Side-chain replacements in a minibinder designed against flavodoxin

The target was flavodoxin from an unclassified Limosilactobacillus.

Target sequence: MANQQLILYFSYSGHTKKMADELGRQLDGATEVEIKTQKPYPKDYNQALGVSHLEYSNQLLPNLSNETITNMADYQQIFVGFPIWKFSVPMAVVSFLNDYDLMGKDLYIFDSYDFSTQNNSRRDLKDFLNLTVKDELSIQSANTLHPAELIAQWLKQNKINAK

Starting binder sequence: MKLTERQLHELARRAFDILDAAYEKVLGVPGPGSKKFRGFSREEILTMAREAVKALKKLREKVDPEDREILDKIISIVEYAIKMLE

Computed backbone of the complex, before any changes:
Amino acid sequence: MANQQLILYFSYSGHTKKMADELGRQLDGATEVEIKTQKPYPKDYNQALGVSHLEYSNQLLPNLSNETITNMADYQQIFVGFPIWKFSVPMAVVSFLNDYDLMGKDLYIFDSYDFSTQNNSRRDLKDFLNLTVKDELSIQSANTLHPAELIAQWLKQNKINAK
Amino acid sequence: MKLTERQLHELARRAFDILDAAYEKVLGVPGPGSKKFRGFSREEILTMAREAVKALKKLREKVDPEDREILDKIISIVEYAIKMLE
Repeated sequence: MANQQLILYFSYSGHTKKMADELGRQLDGATEVEIKTQKPYPKDYNQALGVSHLEYSNQLLPNLSNETITNMADYQQIFVGFPIWKFSVPMAVVSFLNDYDLMGKDLYIFDSYDFSTQNNSRRDLKDFLNLTVKDELSIQSANTLHPAELIAQWLKQNKINAK
Repeated sequence: MKLTERQLHELARRAFDILDAAYEKVLGVPGPGSKKFRGFSREEILTMAREAVKALKKLREKVDPEDREILDKIISIVEYAIKMLE
């Protein structure tokens, strides 16, 4: 029964959560899971960047408070959402994905960016976890309030059935 | 004045390079941008960071409000590096 859709997301400022919620609305019936670190990132942006820098530079996987997904085999399409931190995927996302065998699944990423769409997330997911991303949707953080048209177009381009 | 995505990317990249240099000088933890600063002392990097903030604040007064928000984030990154290096 590997025909279900899973939305995984990490959100710091709420931008990625807004994208994930709209994606879930359009997919109708997708399971949404927020990636939660055991120790929250500091609310101060620069302190959070500091923690993120140390994690990325040392490839440290933060501990998560999520319960284990026991039905991962049911999901064929997996959408992973995150803010672009320092031009790449946050290590919290890497930590979550590291716990699962995603071989043969259709992996998509959706991210929010502040500065540019140029980032290393697909390279780093391949390098860290040997994961190949089928496609990426990037939305500037200021535009994540109303992401519906961009998400709809993205799903259509990838021939993903939506409500 | 409206900044292009390429201009914003380059400004952000330079800010993160300075922050990488600060982390390497203060904590011994290198990042992708650390190499660019290994020929400079901690004090030289601090001076460079202070001049970068001065230039960014001057640019901030010339750009559209939307770009000011983005520049404020870039400035805060460099200011954090300054705080570490002081």

All structures and binding effects described here were computed, not measured, and would need confirmation by experiment.

1. The first mutant carried F16W in helix 1 of the binder, where F16 lay against target residues L49, K86, F87 and F115. The replacement greatly weakened predicted binding, and the starting sequence remained the working design. The mutant could not be placed reliably on the target, so no new contacts could be assigned. The double ring of tryptophan may have been too large for the space that phenylalanine occupied.

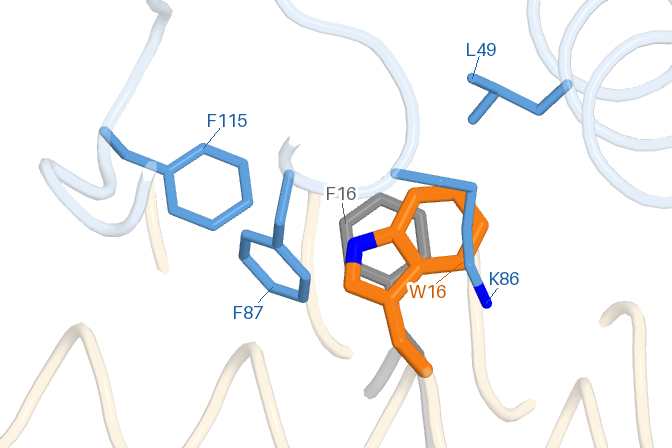
Binder replacement F16W beside target L49, K86, F87 and F115, with the old side chain in gray, the new one in orange and target residues in blue. Each close-up shows one of several predicted models, with close polar atoms joined by dashes; the text follows the consensus of the predictions, so the two can differ.

2. F16Y added a hydroxyl to the same ring and was paired with K57R in helix 3, where the binder's lysine made no lasting contact with the target. The predicted effect on binding was favorable, and both replacements entered the working design. Y16 kept the packing against target L49, K86, F87 and F115, while R57 again had no steady partner. Tyrosine plausibly preserved the fit of a single ring while offering a polar group near target K86, but the unchanged contacts did not explain the gain, and neither replacement could be credited alone.

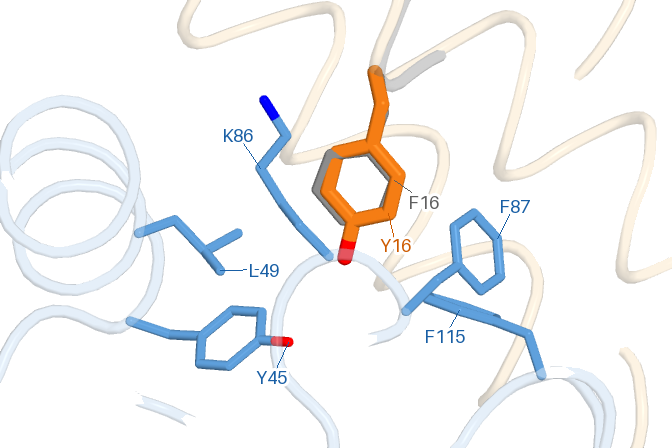
Binder replacement F16Y with target Y45, L49, K86, F87 and F115.

3. E5R and R13E reversed two charges in helix 1. Binder E5 had rested against target S116 and hydrogen-bonded to both the backbone and side chain of T117, while binder R13 had lain against target F87. For this mutant, predicted affinity declined steeply, and neither replacement was kept. No dependable model of the complex emerged. Arginine could not have accepted hydrogen bonds as the glutamate carboxylate did, and glutamate offered a shorter, negatively charged chain to an aromatic ring, so either change or both could have been responsible.

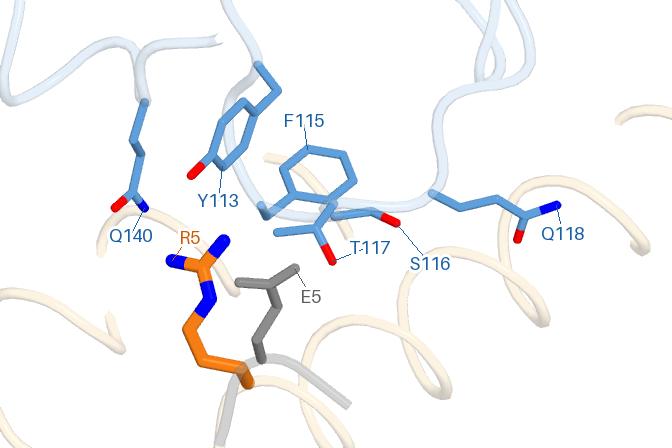
Binder replacement E5R with nearby target residues, including S116, T117 and Q118.

4. Y80F removed the hydroxyl from a tyrosine in binder helix 4 that touched target N46 and Q47. The mutant was predicted to lose much of its affinity and was set aside. Its position on the target was too uncertain for contacts to be read. The hydroxyl may have suited these polar amide neighbors, although Y80 had shown no hydrogen bond to the target that would account for so large a loss.

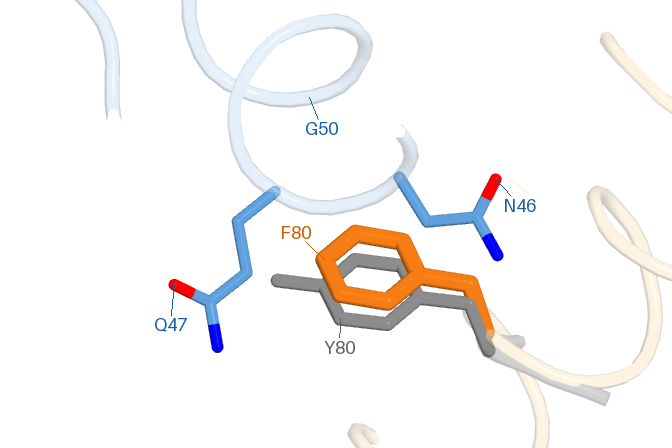
Binder replacement Y80F with target N46, Q47 and G50.

5. I70L moved the branch point of a helix 4 side chain that packed against target F115. When it was put into the binder, computed affinity rose, and L70 joined the working design. Leucine reached target D114 as well as F115. Elsewhere, binder L8 gained contact with F115 as binder Y16 lost it, binder Y23 hydrogen-bonded to the backbone of target G50, and the backbone of binder V29 hydrogen-bonded to target H53. Branching farther from the main chain probably fitted better around F115 and let the binder settle slightly differently along the interface.

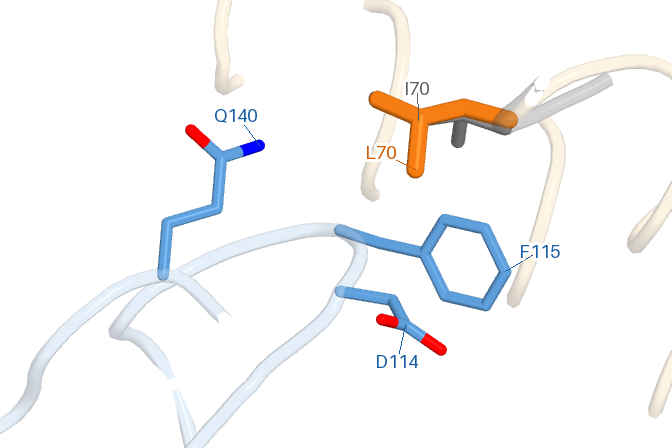
Binder replacement I70L with target D114, F115 and Q140.

6. E5D shortened the helix 1 acid that engaged target S116 and T117, and L70I restored isoleucine where leucine had touched target D114 and F115. With both in the binder, the complex was expected to be less stable, so the working design stood. D5 retained the packing and hydrogen bonds of glutamate, whereas I70 no longer reached D114. Target F115 lost binder L8 and gained binder Y16 and I77, and binder A12 met target F87. Undoing I70L was a likely cause of the decline, but the separate effect of E5D remained unknown.

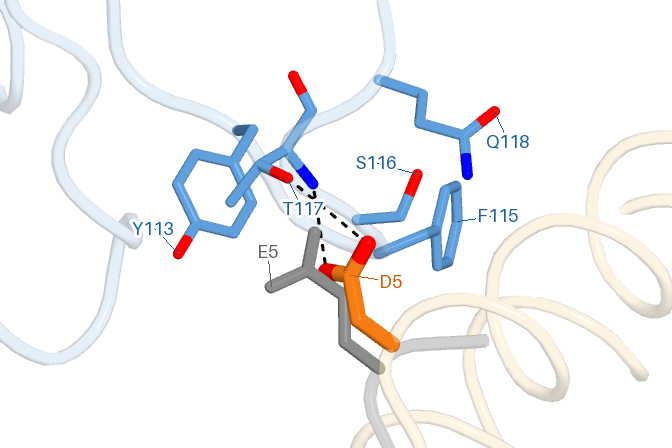
Binder replacement E5D with target Y113, F115, S116, T117 and Q118.

7. P30W and G31H placed large rings in the loop following helix 1. The backbone of binder P30 had hydrogen-bonded to target S57, and binder G31 had only grazed target H53 and S57. Together the replacements weakened modelled binding severely, and both were discarded. H31 packed against H53 and S57, but W30 kept only a glancing contact with S57, and the backbone hydrogen bonds from binder positions 29 and 30 were lost. The added bulk, or the loss of glycine's freedom to turn, may have distorted a loop that engaged the target largely through its main chain.

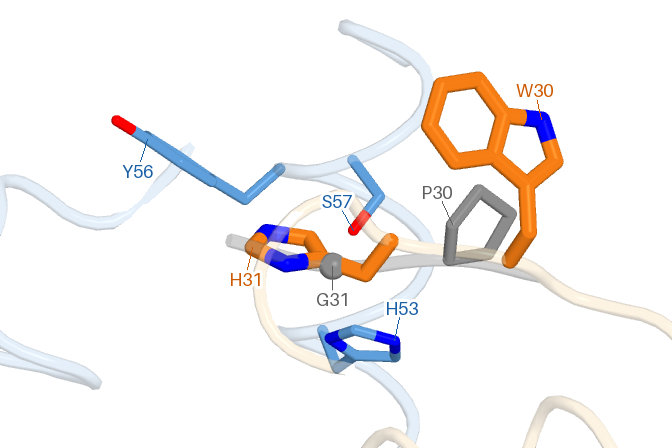
Binder replacements P30W and G31H with target H53, Y56 and S57.

8. L19Q put an amide in place of a helix 1 leucine that made only marginal contact with target L49. The computed effect on binding was favorable, and Q19 was carried forward. The glutamine formed a hydrogen bond to target N46. Binder I77 also gained packing against target Y45, while binder Y23 lost its bond to the backbone of target G50. The benefit probably came from exchanging an underused hydrophobic group for one able to pair with a polar neighbor.

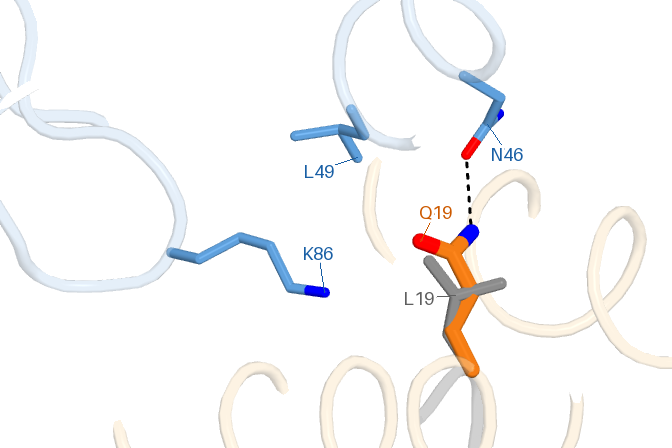
Binder replacement L19Q with target N46, L49 and K86.

9. I74F introduced an aromatic ring in helix 4, where isoleucine sat against target F115. For this mutant, predicted affinity fell sharply, and I74 was retained. F74 still touched F115, but binder Q19 switched its hydrogen bond from target N46 to K86, binder V29 lost its backbone bond to target H53, and binder K73 no longer packed against target D114. These scattered changes suggested that the larger ring crowded F115 and shifted the binder.

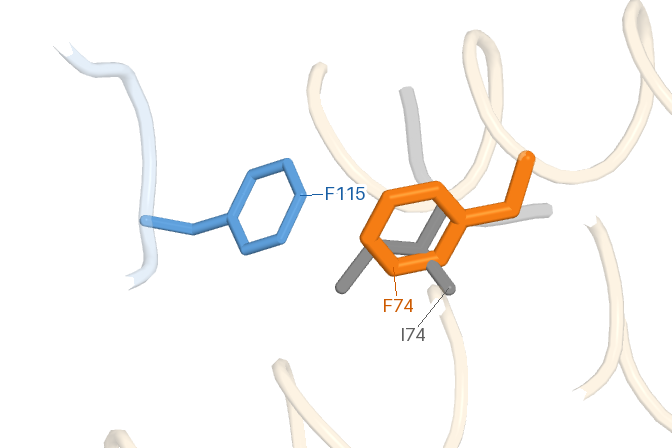
Binder replacement I74F with target F115.

10. P30S altered the loop residue whose backbone bonded to target S57, and K83R altered a helix 4 residue with no persistent target contact. The mutant was predicted to keep roughly the affinity of the working design and was not adopted. S30 preserved the backbone bond to S57, and R83 found no regular partner, while the bond from binder V29 to target H53 disappeared. An interaction made through the main chain apparently did not require proline.

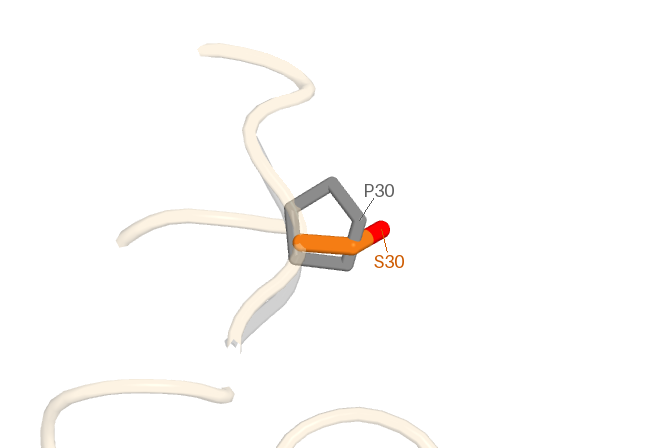
Binder replacement P30S, with no target residue near enough to be drawn.

11. P30S was next made alone, again changing the loop proline that bonded to target S57. When serine was put into the binder, computed affinity held about level, and the working design kept P30. As before, the bond to S57 survived and that between binder V29 and target H53 did not. This implied that the V29 bond was dispensable by itself, and that K83R had hidden no substantial effect in the preceding mutant.

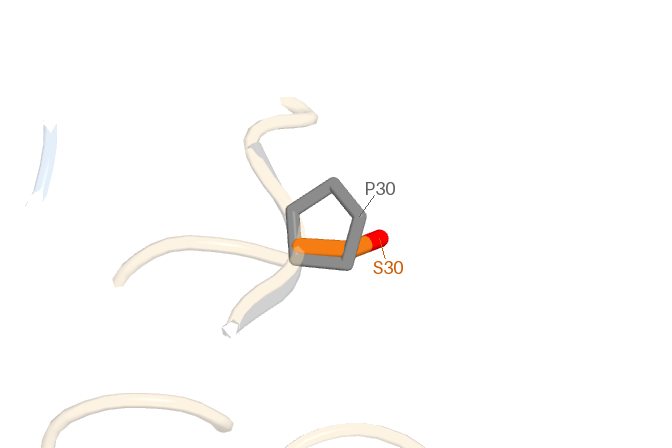
The single binder replacement P30S, with no target residue within drawing range.

12. L70M substituted an unbranched side chain for the helix 4 leucine lying against target D114 and F115. Once the binder acquired methionine, the modelled complex was less stable, so leucine stayed. M70 touched the same target residues, and the contacts therefore did not explain the difference. Since leucine had also outperformed isoleucine, the site seemed to respond to precise shape, and the more flexible methionine may have been costlier to hold in place.

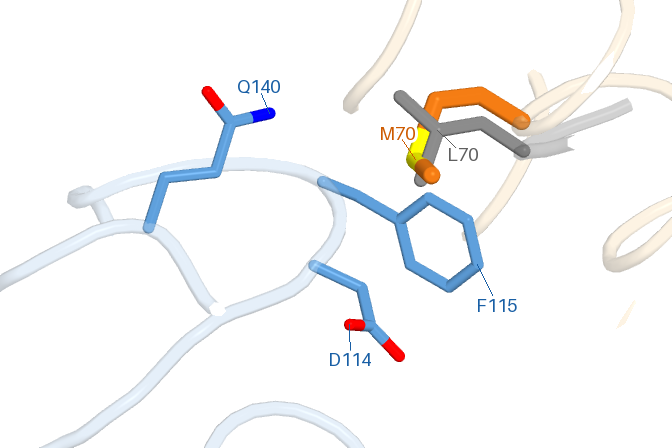
Binder replacement L70M with target D114, F115 and Q140.

13. Y16N exchanged a helix 1 ring, which by then packed against target K86 and F87, for a small amide. Its effect was to weaken predicted binding greatly, and Y16 was kept. N16 still touched F87, and both N16 and binder Q19 formed hydrogen bonds to target K86. However, binder E5 lost its hydrogen bonds to target T117, and binder L8 parted from target F115. Taken with the tryptophan and tyrosine mutants, this suggested that position 16 needed the bulk of a single aromatic ring to seat helix 1, and that new polar contacts were no substitute.

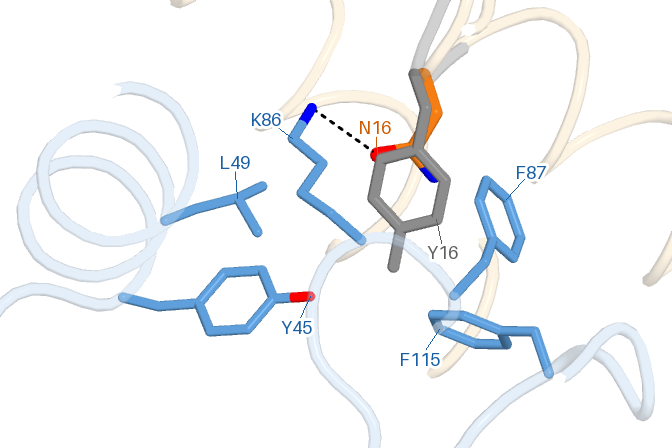
Binder replacement Y16N with target Y45, L49, K86, F87 and F115.

14. E5K reversed the charge of the helix 1 glutamate that packed against target S116 and T117 and hydrogen-bonded to the latter. The predicted effect on binding was strongly unfavorable, and the working design was unchanged. K5 made no sustained contact with the target. Binder L8, H9 and L70 lost, respectively, packing with target F115, a hydrogen bond to S116 and packing with D114, although binder Q19 gained a bond to target K86 and binder Y80 met target Q47. The carboxylate probably anchored this end of the helix as a hydrogen-bond acceptor, a role lysine could not fill. The same loss may have contributed to the outcome of the mutant containing E5R.

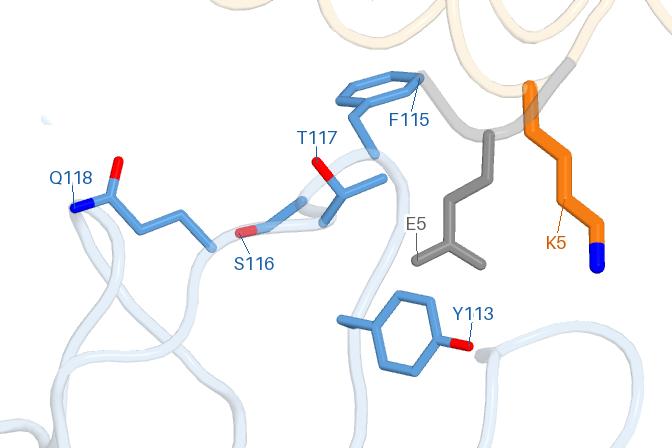
Binder replacement E5K with target Y113, F115, S116, T117 and Q118.

15. V29Q in the loop was combined with I77L in helix 4. Binder V29 had packed against target H53 and L54 and bonded to H53 through its own backbone, while binder I77 had rested on target Y45 and L49. For this mutant, computed affinity dropped steeply, and neither replacement was retained. Q29 kept the backbone bond and the L54 contact but stopped packing against H53, and L77 merely brushed target N46 and L49. Poorer hydrophobic packing was the likely cause, though it could not be apportioned between the two sites.

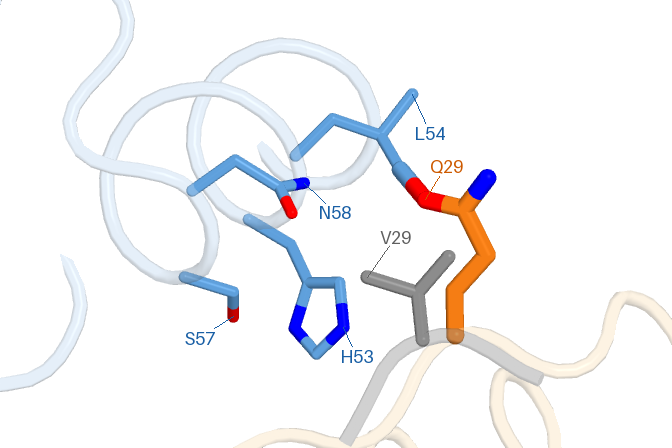
Binder replacement V29Q with target H53, L54, S57 and N58.

The best design overall was mutant 8, which carried F16Y, L19Q, K57R and I70L. It was predicted to bind far better than the starting design, and its interface was modelled with confidence.

Final binder sequence: MKLTERQLHELARRAYDIQDAAYEKVLGVPGPGSKKFRGFSREEILTMAREAVKALRKLREKVDPEDRELLDKIISIVEYAIKMLE

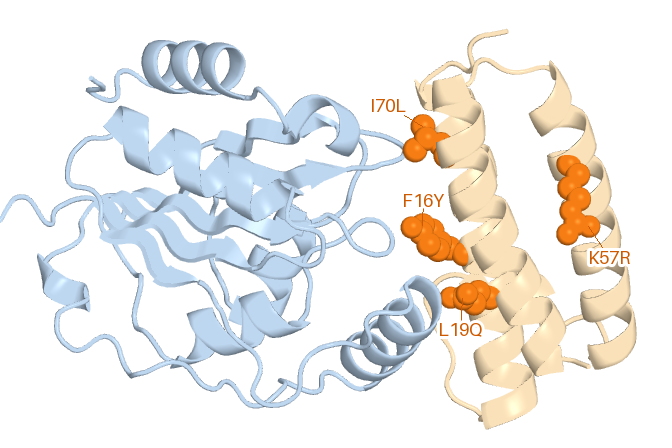
The whole final complex, with the target in pale blue, the binder in pale orange and side chains that differ from the start as orange spheres.

Overall, the predictions favored a binder that surrounded target F115 with closely fitting aliphatic side chains (L8, A12, L70 and I74), set a single aromatic ring at position 16 against target K86 and F87, and kept tyrosine at position 80 beside target N46. The favored polar residues were glutamate at position 5, bonding to target T117, and glutamine at position 19, bonding to target N46. Binder V29 and I77 supplied further packing, although they were tested only together. The modelled interface also included binder H9 bonding to target S116, binder Y23 against target G50 and H53, and salt bridges from binder D20 and K73 to target K86 and D114, respectively, but these binder positions were never varied. Serine was tolerated at position 30. The predictions argued against a positive charge at position 5, tryptophan or asparagine at 16, isoleucine or methionine in place of leucine at 70, phenylalanine at 74 or 80, and paired bulky residues at 30 and 31.